Substitutions in a minibinder against FlgA

The starting design was a 65-residue minibinder that set two helices and their connecting loop against FlgA, the flagellar basal body P-ring formation protein from Pseudomonadaceae. All structures here were modelled, and all effects on binding were predicted from them rather than measured.

Target sequence: MNAKTTISRHFALETRRLLCAIALLCLCGAGNFARAENFTLPEQLIGVTQGFLEFTVEDYLATNQIDGRHDIQVKQLDPRLRMGACDKDLTATLESPRPVGRVTVRVRCEGSSPWTVFVPAQVQLFRNVVTVVRPLKRDAIVTEEDVAMRERDVSSLGQGFLASLDQAVGQKVVRQMVIDQVITPVALEQPQMIHKGDQVVIIARTGTLAVRMPGEAMSDGGFNEQIRVKNLNSQRVIKANVTGPGQVEVAM

Starting binder sequence: NEAIKIMKEITKNFMSDIRNYVMRLKKEGGDGIVSGRIYAQFYELFKPLKKRLRALEELEKKKSQ

The two are predicted to dock like this:
């Protein structure tokens, strides 16, 4: 047998063993449990809650294409808690609007003596986000040396965060930020490259030909923003894209 | 480094298969609710896989330094 066939056979054998193990566990789960217990114990509630949240969070992250590491901490229940034994399988539903942050799971017995228990949990979501590593003053322009990617729990960040350094570098700081602070989108704005009334160069391109003309900006603008510019030679107002400090371009 | 990447992919795929199976049971079980027993049983299988994935990620992180 060649090396390619031998590796393929080994991989297929491991896959078959894995599928057999999964099938065996599914079959065991279909059986009836003995109802010899007088009570549903706190450990059972925690186990149901942990399992429910694990799969609910995984599905939420996959569906929304959220990359990150999650951590589920089910709050301690009173160890003296004794709900009646349930003659049906327990069910769990999410009481909270989202399965991230502070969540509550509704665990129900819908058997002959029904009950409900609300189990609190904390679901942390850790993602690499842009953080401040040097103090940033108002109106400063963020540089690569000012920021770094750090893992943070984003589950409580109501103002959002930035997932790549590119989203922060080159932006203007709207309010002062301190070391270790998570940068939010609202704390940054695009710097203006052109101000209303500025004298600018209008570049008109057609193929390989570029024509330069003097102009006056009719509004403020940042990179790639379309603004109105008065052509000082013709006195006509045209729409042009900001391409740099004092520079705009018009597609011909 | 290649072995670590392969092991991560295998672990992630197995975890995804378990999640998808549980979600299929949710869709096909009467009222769209999977029993708490099923959740607890599959979580016990899922837990060591999460541990393995975290260990592989830490090992990959150390080698990239």
């Amino acid at each position: 047998m060649n090396a390619k066939t031998t590796i393929s056979r080994h991989f297929a054998l491991e896959t078959r063993r894995l599928l057999c193990a999964i099938a065996l566990l599914c079959l065991c789960g279909a059986g009836n449990f003995a109802r010899a217990e007088n009570f549903t114990l706190p450990e059972q509630l925690i186990g149901v809650t942990q399992g429910f949240l694990e799969f609910t969070v995984e599905d939420y992250l996959a569906t929304n294409q959220i990359d990150g590491r999650h951590d589920i901490q089910v709050k301690q229940l009173d160890p003296r808690l004794r709900m009646g034994a349930c003659d049906k399988d327990l069910t769990a539903t999410l009481e909270s609007p989202r399965p991230v942050g502070r969540v509550t799971v509704r665990v129900r017995c819908e058997g002959s003596s029904p009950w409900t228990v609300f189990v609190p949990a904390q679901v942390q979501l850790f993602r690499n986000v842009v953080t401040v590593v040097r103090p940033l003053k108002r109106d400063a322009i963020v540089t690569e040396e000012d920021v770094a990617m750090r893992e943070r729990d984003v589950s409580s960040l109501g103002q959002g965060f930035l997932a790549s350094l590119d989203q922060a570098v080159g932006q203007k700081v709207v309010r002062q930020m301190v070391i270790d602070q998570v940068i939010t989108p609202v704390a940054l704005e695009q710097p203006q490259m052109i101000h209303k009334g500025d004298q600018v160069v209008i570049i008109a391109r057609t193929g390989t030909l570029a024509v330069r003309m003097p102009g006056e900006a009719m509004s403020d603008g940042g990179f790639n923003e379309q603004i109105r510019v008065k052509n000082l030679n013709s006195q006509r107002v045209i729409k042009a894209n900001v391409t740099g400090p004092g520079q705009v371009e018009v597609a011909m | 480094n290649e072995a670590i990447k392969i092991m991560k992919e295998i672990t992630k795929n197995f975890m995804s298969d378990i999640r998808n199976y549980v979600m299929r049971l949710k869709k096909e079980g009467g009222d769209g609710i999977v029993s708490g027993r099923i959740y607890a049983q599959f979580y016990e299988l899922f837990k060591p896989l999460k541990k393995r994935l975290r260990a592989l990620e830490e090992l990959e992180k150390k080698k990239s330094q």

The binder's first helix laid Ile18, Arg19, Val22 and Met23 against target Phe55, which Tyr39, Phe42 and Phe46 reached from the second helix. Around the binder's loop, Gly36 formed a backbone hydrogen bond with target Leu90, and Arg37 a salt bridge with target Asp89. Farther along, binder Lys50 and Arg54 met a polar patch made of target Glu54, His70 and Asp71. Each round altered the binder and was compared with the baseline, the best design up to that point.

Round 1 tested Val22→Phe in the first helix, where valine rested on target Phe55. The modelled complex was likely no different in strength from the baseline's, and valine was kept. Phenylalanine met the same target ring, which gained contact with binder Lys26 but lost Ile18 and Phe46. The added bulk seemed only to redistribute the packing.

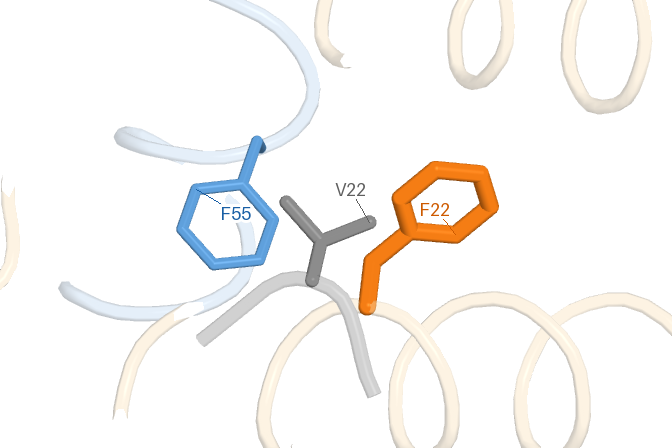
Val22→Phe beside target Phe55, with the old side chain gray, the new one orange and the target blue. Dashes in these pictures mark polar contacts in a single prediction; the discussion ignores those that don't recur across predictions.

Round 2 tested Gly36→Lys at the start of the second helix, where glycine bonded to the backbone of target Leu90. The predicted effect on binding was detrimental, and glycine stayed. The variant could not be placed reliably on the target. A charged side chain may have suited the nearby nonpolar target residues, such as Val48 and Leu90, poorly.

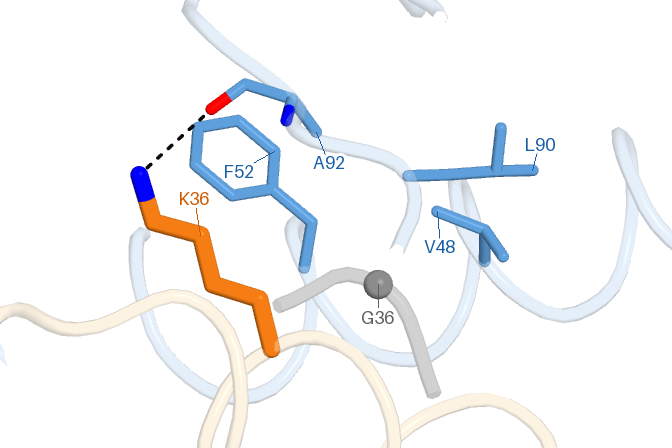
Gly36→Lys with target Val48, Phe52, Leu90 and Ala92.

Round 3 tried Gly36→Ile at the same backbone contact. With this substitution the complex was expected to form about as readily, so the baseline stood. Isoleucine preserved the hydrogen bond and nestled against target Val48, Leu90 and Thr91. There was apparently room for a side chain, which suggested that lysine's charge or length had been the trouble.

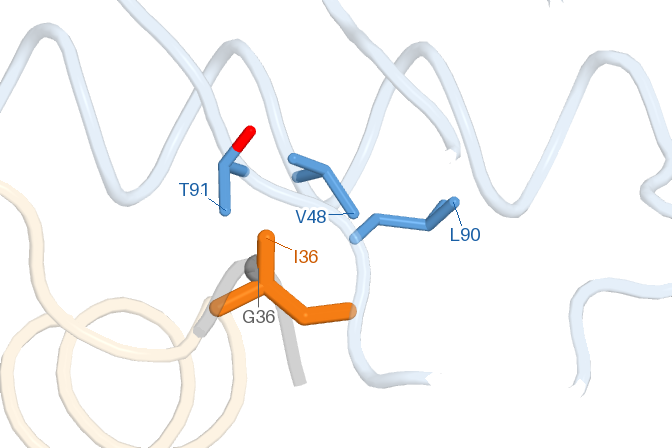
Gly36→Ile with target Val48, Leu90 and Thr91.

Round 4 combined Arg19→Ala/Ser35→Glu. In the first helix, Arg19 lay against target Phe55 and Glu58 and formed a salt bridge with Asp59, while Ser35 in the binder's loop touched target Asp89. As a result of the pair, predicted affinity decreased sharply, and neither was kept. No dependable pose emerged. Lost arginine contacts and repulsion between the new glutamate and target Asp89 were both plausible causes, which this round could not separate.

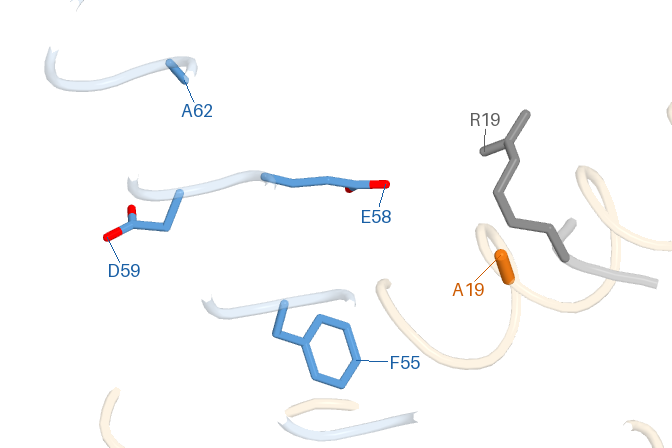
Arg19→Ala, one of the paired substitutions, with target Phe55, Glu58, Asp59 and Ala62.

Round 5 introduced Val22→Glu where valine touched target Phe55. The computed outcome was a loss of binding, and the variant, whose placement was uncertain, was dropped. Since valine and phenylalanine had served about equally, the likely problem was a carboxylate set against an aromatic ring on an already acidic target helix.

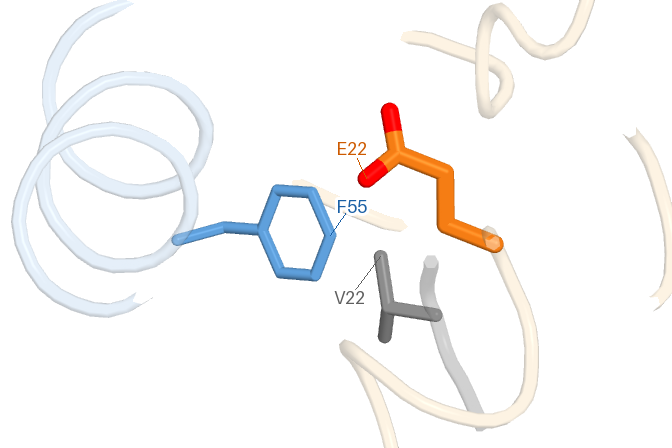
Val22→Glu beside target Phe55.

Round 6 took Arg19→Ala alone, shortening the side chain that reached target Phe55, Glu58 and Asp59. Of the baseline and this variant, the better predicted binder was the baseline. Again there was no trustworthy pose, but alanine was probably too small to cover this surface. The loss was milder than in round 4, suggesting that Ser35→Glu had added harm there.

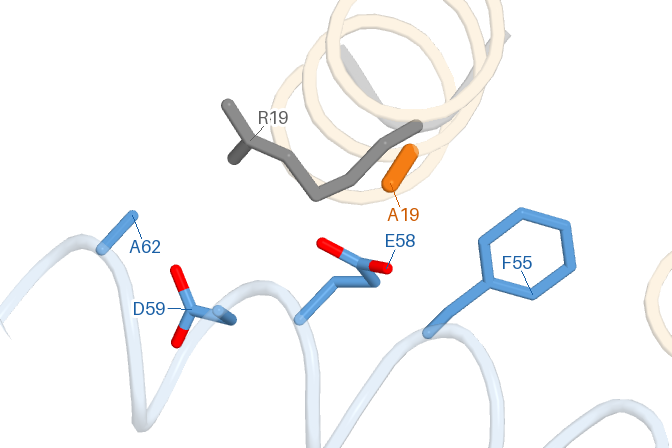
Arg19→Ala with target Phe55, Glu58, Asp59 and Ala62.

Round 7 tested Lys50→Gly in the second helix. The lysine lay along target Glu54, paired with its charge, and hydrogen-bonded to target His70. The predicted complex was likely far looser than the baseline's, and lysine stayed. The variant had no reliable pose. Glycine could supply none of those side-chain interactions and may also have destabilized the helix.

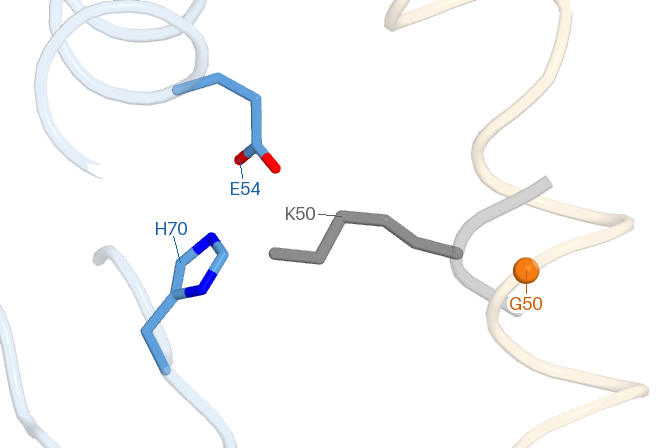
Lys50→Gly laid onto the earlier design's pose, with target Glu54 and His70.

Round 8 tried Lys50→Asn at the same link to target Glu54 and His70. The computed effect on binding was strongly detrimental, and the variant was set aside with its pose unresolved. A short, neutral polar group apparently could not stand in for lysine's reach and charge, so glycine's flexibility was unlikely to be the whole explanation for round 7.

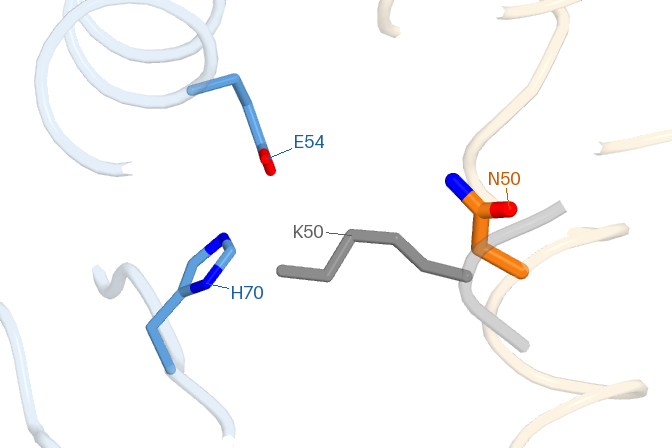
Lys50→Asn with target Glu54 and His70.

Round 9 tested Tyr43→Lys in the second helix, where tyrosine covered target Gln50, Gly51 and Glu54. With lysine there, the complex was expected to form about as readily, and the baseline was unchanged. The binder shifted, and lysine kept contact with target Gln50 and Gly51 but not Glu54. Its long aliphatic stem may have replaced enough of the ring's packing.

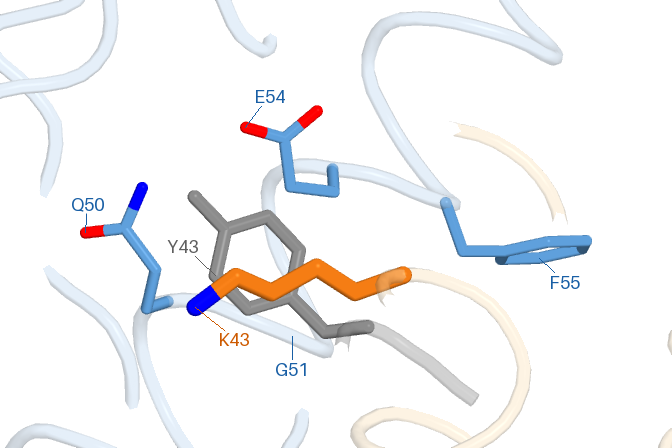
Tyr43→Lys with target Gln50, Gly51, Glu54 and Phe55.

Round 10 introduced Met15→Glu in the first helix, where methionine only grazed target Glu58. As a result, predicted affinity decreased, and methionine was retained. The modelling gave no firm placement. Repulsion from target Glu58 was a reasonable explanation, since like charges can interfere even where there is little direct contact.

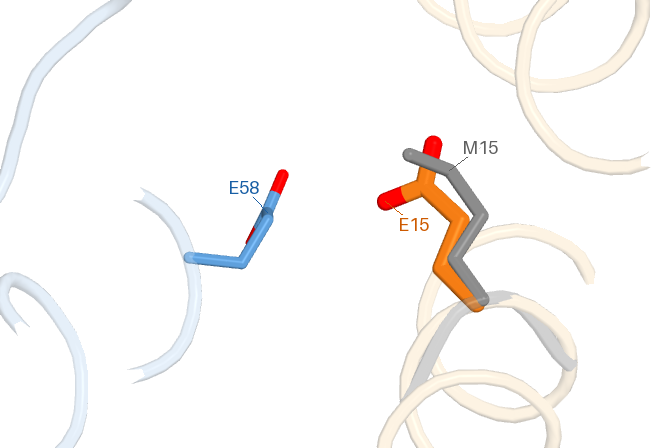
Met15→Glu laid onto the earlier design's pose, with target Glu58.

Round 11 tested Arg19→Leu, replacing the residue that leaned on target Phe55 and Glu58 and paired with Asp59. The outcome was a large predicted gain in binding, and the variant became the baseline. Leucine kept the packing but gave up the salt bridge. In the shifted pose, binder Lys50 gained a hydrogen bond to the backbone of target His70 and binder Phe42 reached target Glu54, while binder Ile18 and Phe46 left target Phe55. Taken with the alanine result, this suggested that position 19 needed nonpolar bulk more than charge.

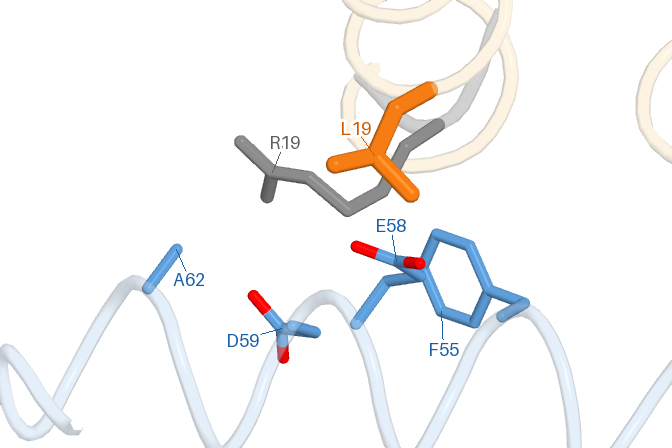
Arg19→Leu with target Phe55, Glu58, Asp59 and Ala62.

Round 12 made Phe46→Lys in the second helix, where the ring now rested on target Glu54 and Glu58. Of the two designs, the better predicted binder was the Leu19 baseline. Lysine formed a salt bridge with target Glu58 but left Glu54. Binder Lys50 also lost its bond to the backbone of target His70, and binder Arg54 its salt bridge with target Asp71. The new charge pair apparently did not repay these losses.

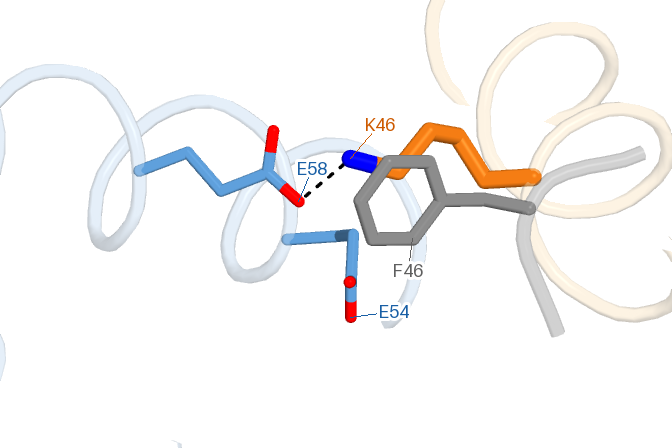
Phe46→Lys with target Glu54 and Glu58.

Round 13 tested Tyr39→Phe, removing the hydroxyl from a second-helix ring that sat on target Gly51, Phe52 and Phe55. The modelled complex was likely much looser than the baseline's, and tyrosine stayed. Phenylalanine touched the same residues, but the binder moved, losing the same links to target His70 and Asp71 as in round 12. The hydroxyl may have helped set the pose, although the local contacts did not explain how.

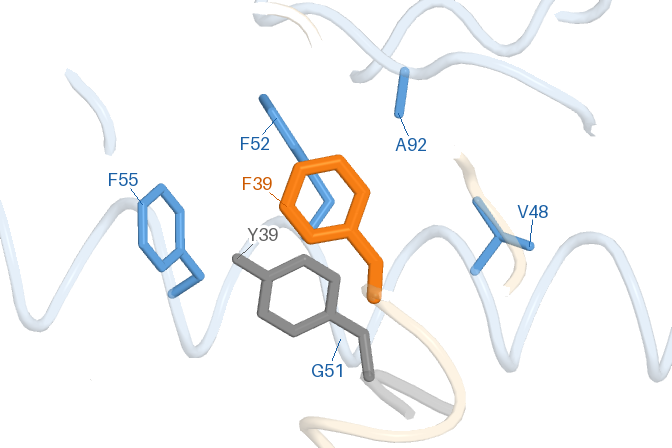
Tyr39→Phe with target Val48, Gly51, Phe52, Phe55 and Ala92.

Round 14 combined Gly29→Ser/Lys63→Leu, in the first and second helices respectively, at positions with no consistent target contact. The predicted effect on binding was favorable, and both entered the baseline. Neither new residue engaged the target steadily, so contacts did not account for the gain. Both favor helices more than or about as much as the residues they replaced and might have steadied the fold, but neither could be credited alone.

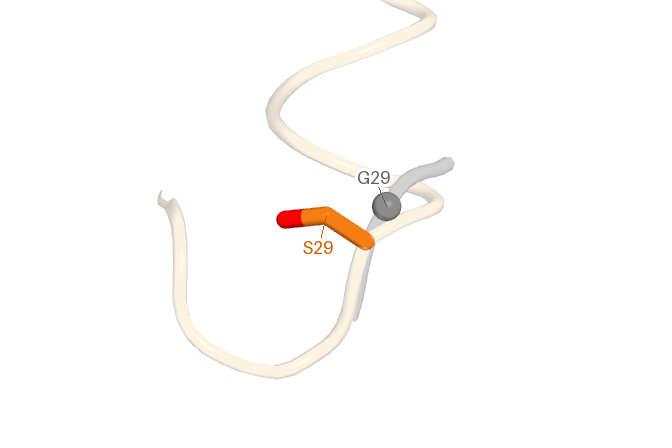
Gly29→Ser, with no target residue near enough to be drawn.

Round 15 tested Lys50→Arg at the contact with target Glu54 and His70. With arginine there, the complex was expected to form less readily, and lysine was kept. Arginine formed salt bridges with target Glu54 and Glu58 but no longer bonded to His70, and binder Arg54 lost its pairing with target Asp71. Positive charge alone seemed insufficient without lysine's particular geometry.

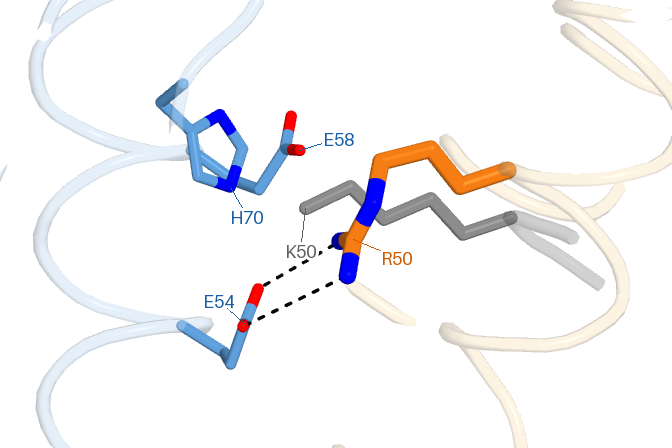
Lys50→Arg with target Glu54, Glu58 and His70.

Round 16 introduced Tyr21→Ser in the first helix, where tyrosine just brushed target Leu25. Predicted affinity held, and the baseline stood. Serine found no lasting target contact, and binder Ser35 lost a hydrogen bond to target Asp89. The ring appeared to contribute little at this peripheral position.

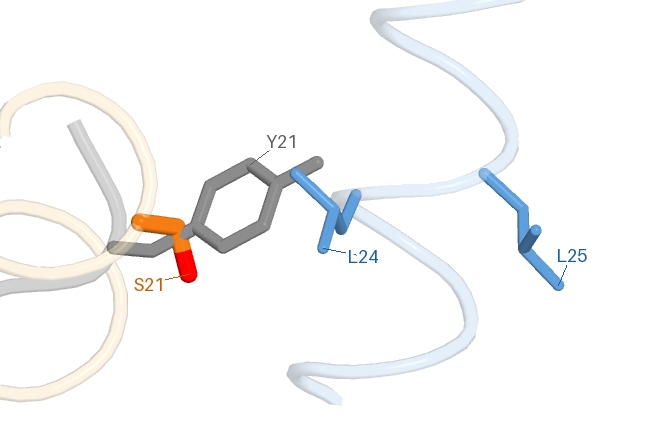
Tyr21→Ser with target Leu24 and Leu25.

Round 17 tested Phe42→Gln in the second helix, where the ring lay against target Glu54 and Phe55. The computed outcome was a gain in binding, and the substitution joined the baseline. Glutamine kept only the Phe55 contact, while a shift in pose brought binder Ile18 and Phe46 back onto that target ring. A slimmer, more flexible side chain may have let its neighbors settle closer.

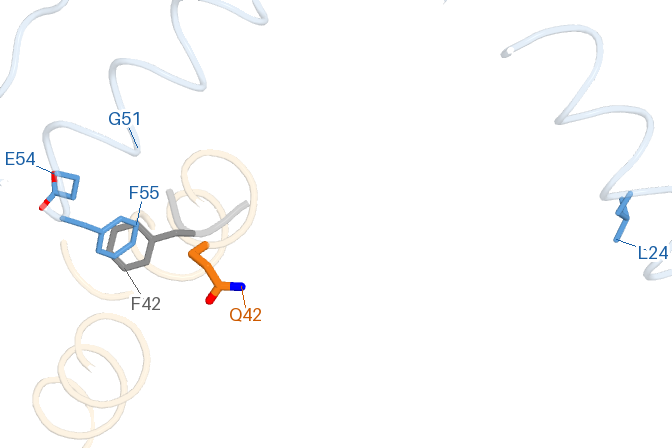
Phe42→Gln with target Leu24, Gly51, Glu54 and Phe55.

Round 18 combined Leu19→Met/Tyr39→Phe. The leucine touched target Phe55 and Glu58, and the tyrosine touched target Gly51, Phe52 and Phe55. Of the two designs, the baseline was by far the better predicted binder and was retained. Both new residues kept those contacts, and methionine added target Asp59. However, binder Lys50 no longer rested against target His70, and binder Arg54 lost its salt bridge with target Asp71. Round 13 suggested that Tyr39→Phe could account for the loss, leaving methionine's own effect unknown.

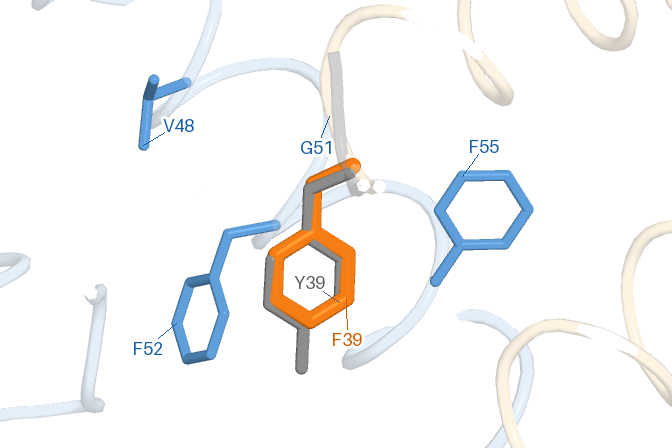
Tyr39→Phe, one of the paired substitutions, with target Val48, Gly51, Phe52 and Phe55.

The best design in the series was that of round 17, carrying Arg19→Leu/Gly29→Ser/Phe42→Gln/Lys63→Leu. It was predicted to bind far better than the starting design, and its interface was modelled with confidence.

Final binder sequence: NEAIKIMKEITKNFMSDILNYVMRLKKESGDGIVSGRIYAQQYELFKPLKKRLRALEELEKKLSQ

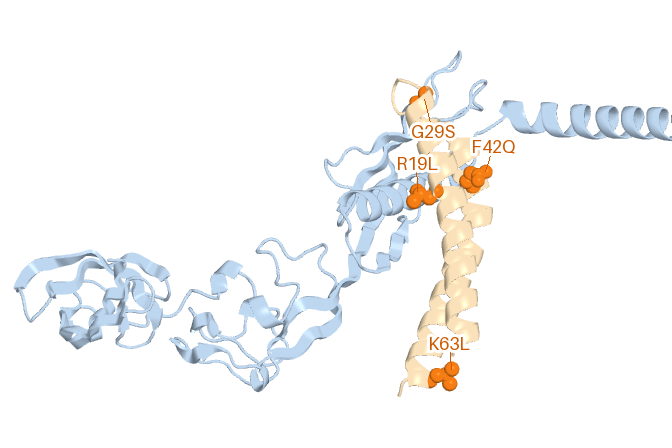
The whole final complex, with the target pale blue, the binder pale orange and the side chains that differ from the start as orange spheres.

Overall, the predictions favored a binder that surrounded target Phe55 with mostly nonpolar side chains from Ile18, Leu19, Val22, Met23, Tyr39 and Phe46. On the binder, they preferred leucine to arginine or alanine at 19, a hydrophobic residue at 22, tyrosine with its hydroxyl at 39, glutamine to phenylalanine at 42, and phenylalanine to lysine at 46. Positions 21 and 43 tolerated the substitutions tried, and Ser29 with Leu63 was favored as a pair away from the interface.

The favored designs also kept polar anchors on either side of this patch. At one end, binder position 36 bonded to the backbone of target Leu90 as either glycine or isoleucine. At the other, binder Lys50 linked target Glu54 and His70, while binder Arg54 paired with target Asp71, a salt bridge never tested directly but missing from several poorer variants. The predictions argued against glutamate at binder positions 15 and 22, and possibly 35, against lysine at 36, and against shortening Lys50 or trading its contact with target His70 for an extra salt bridge.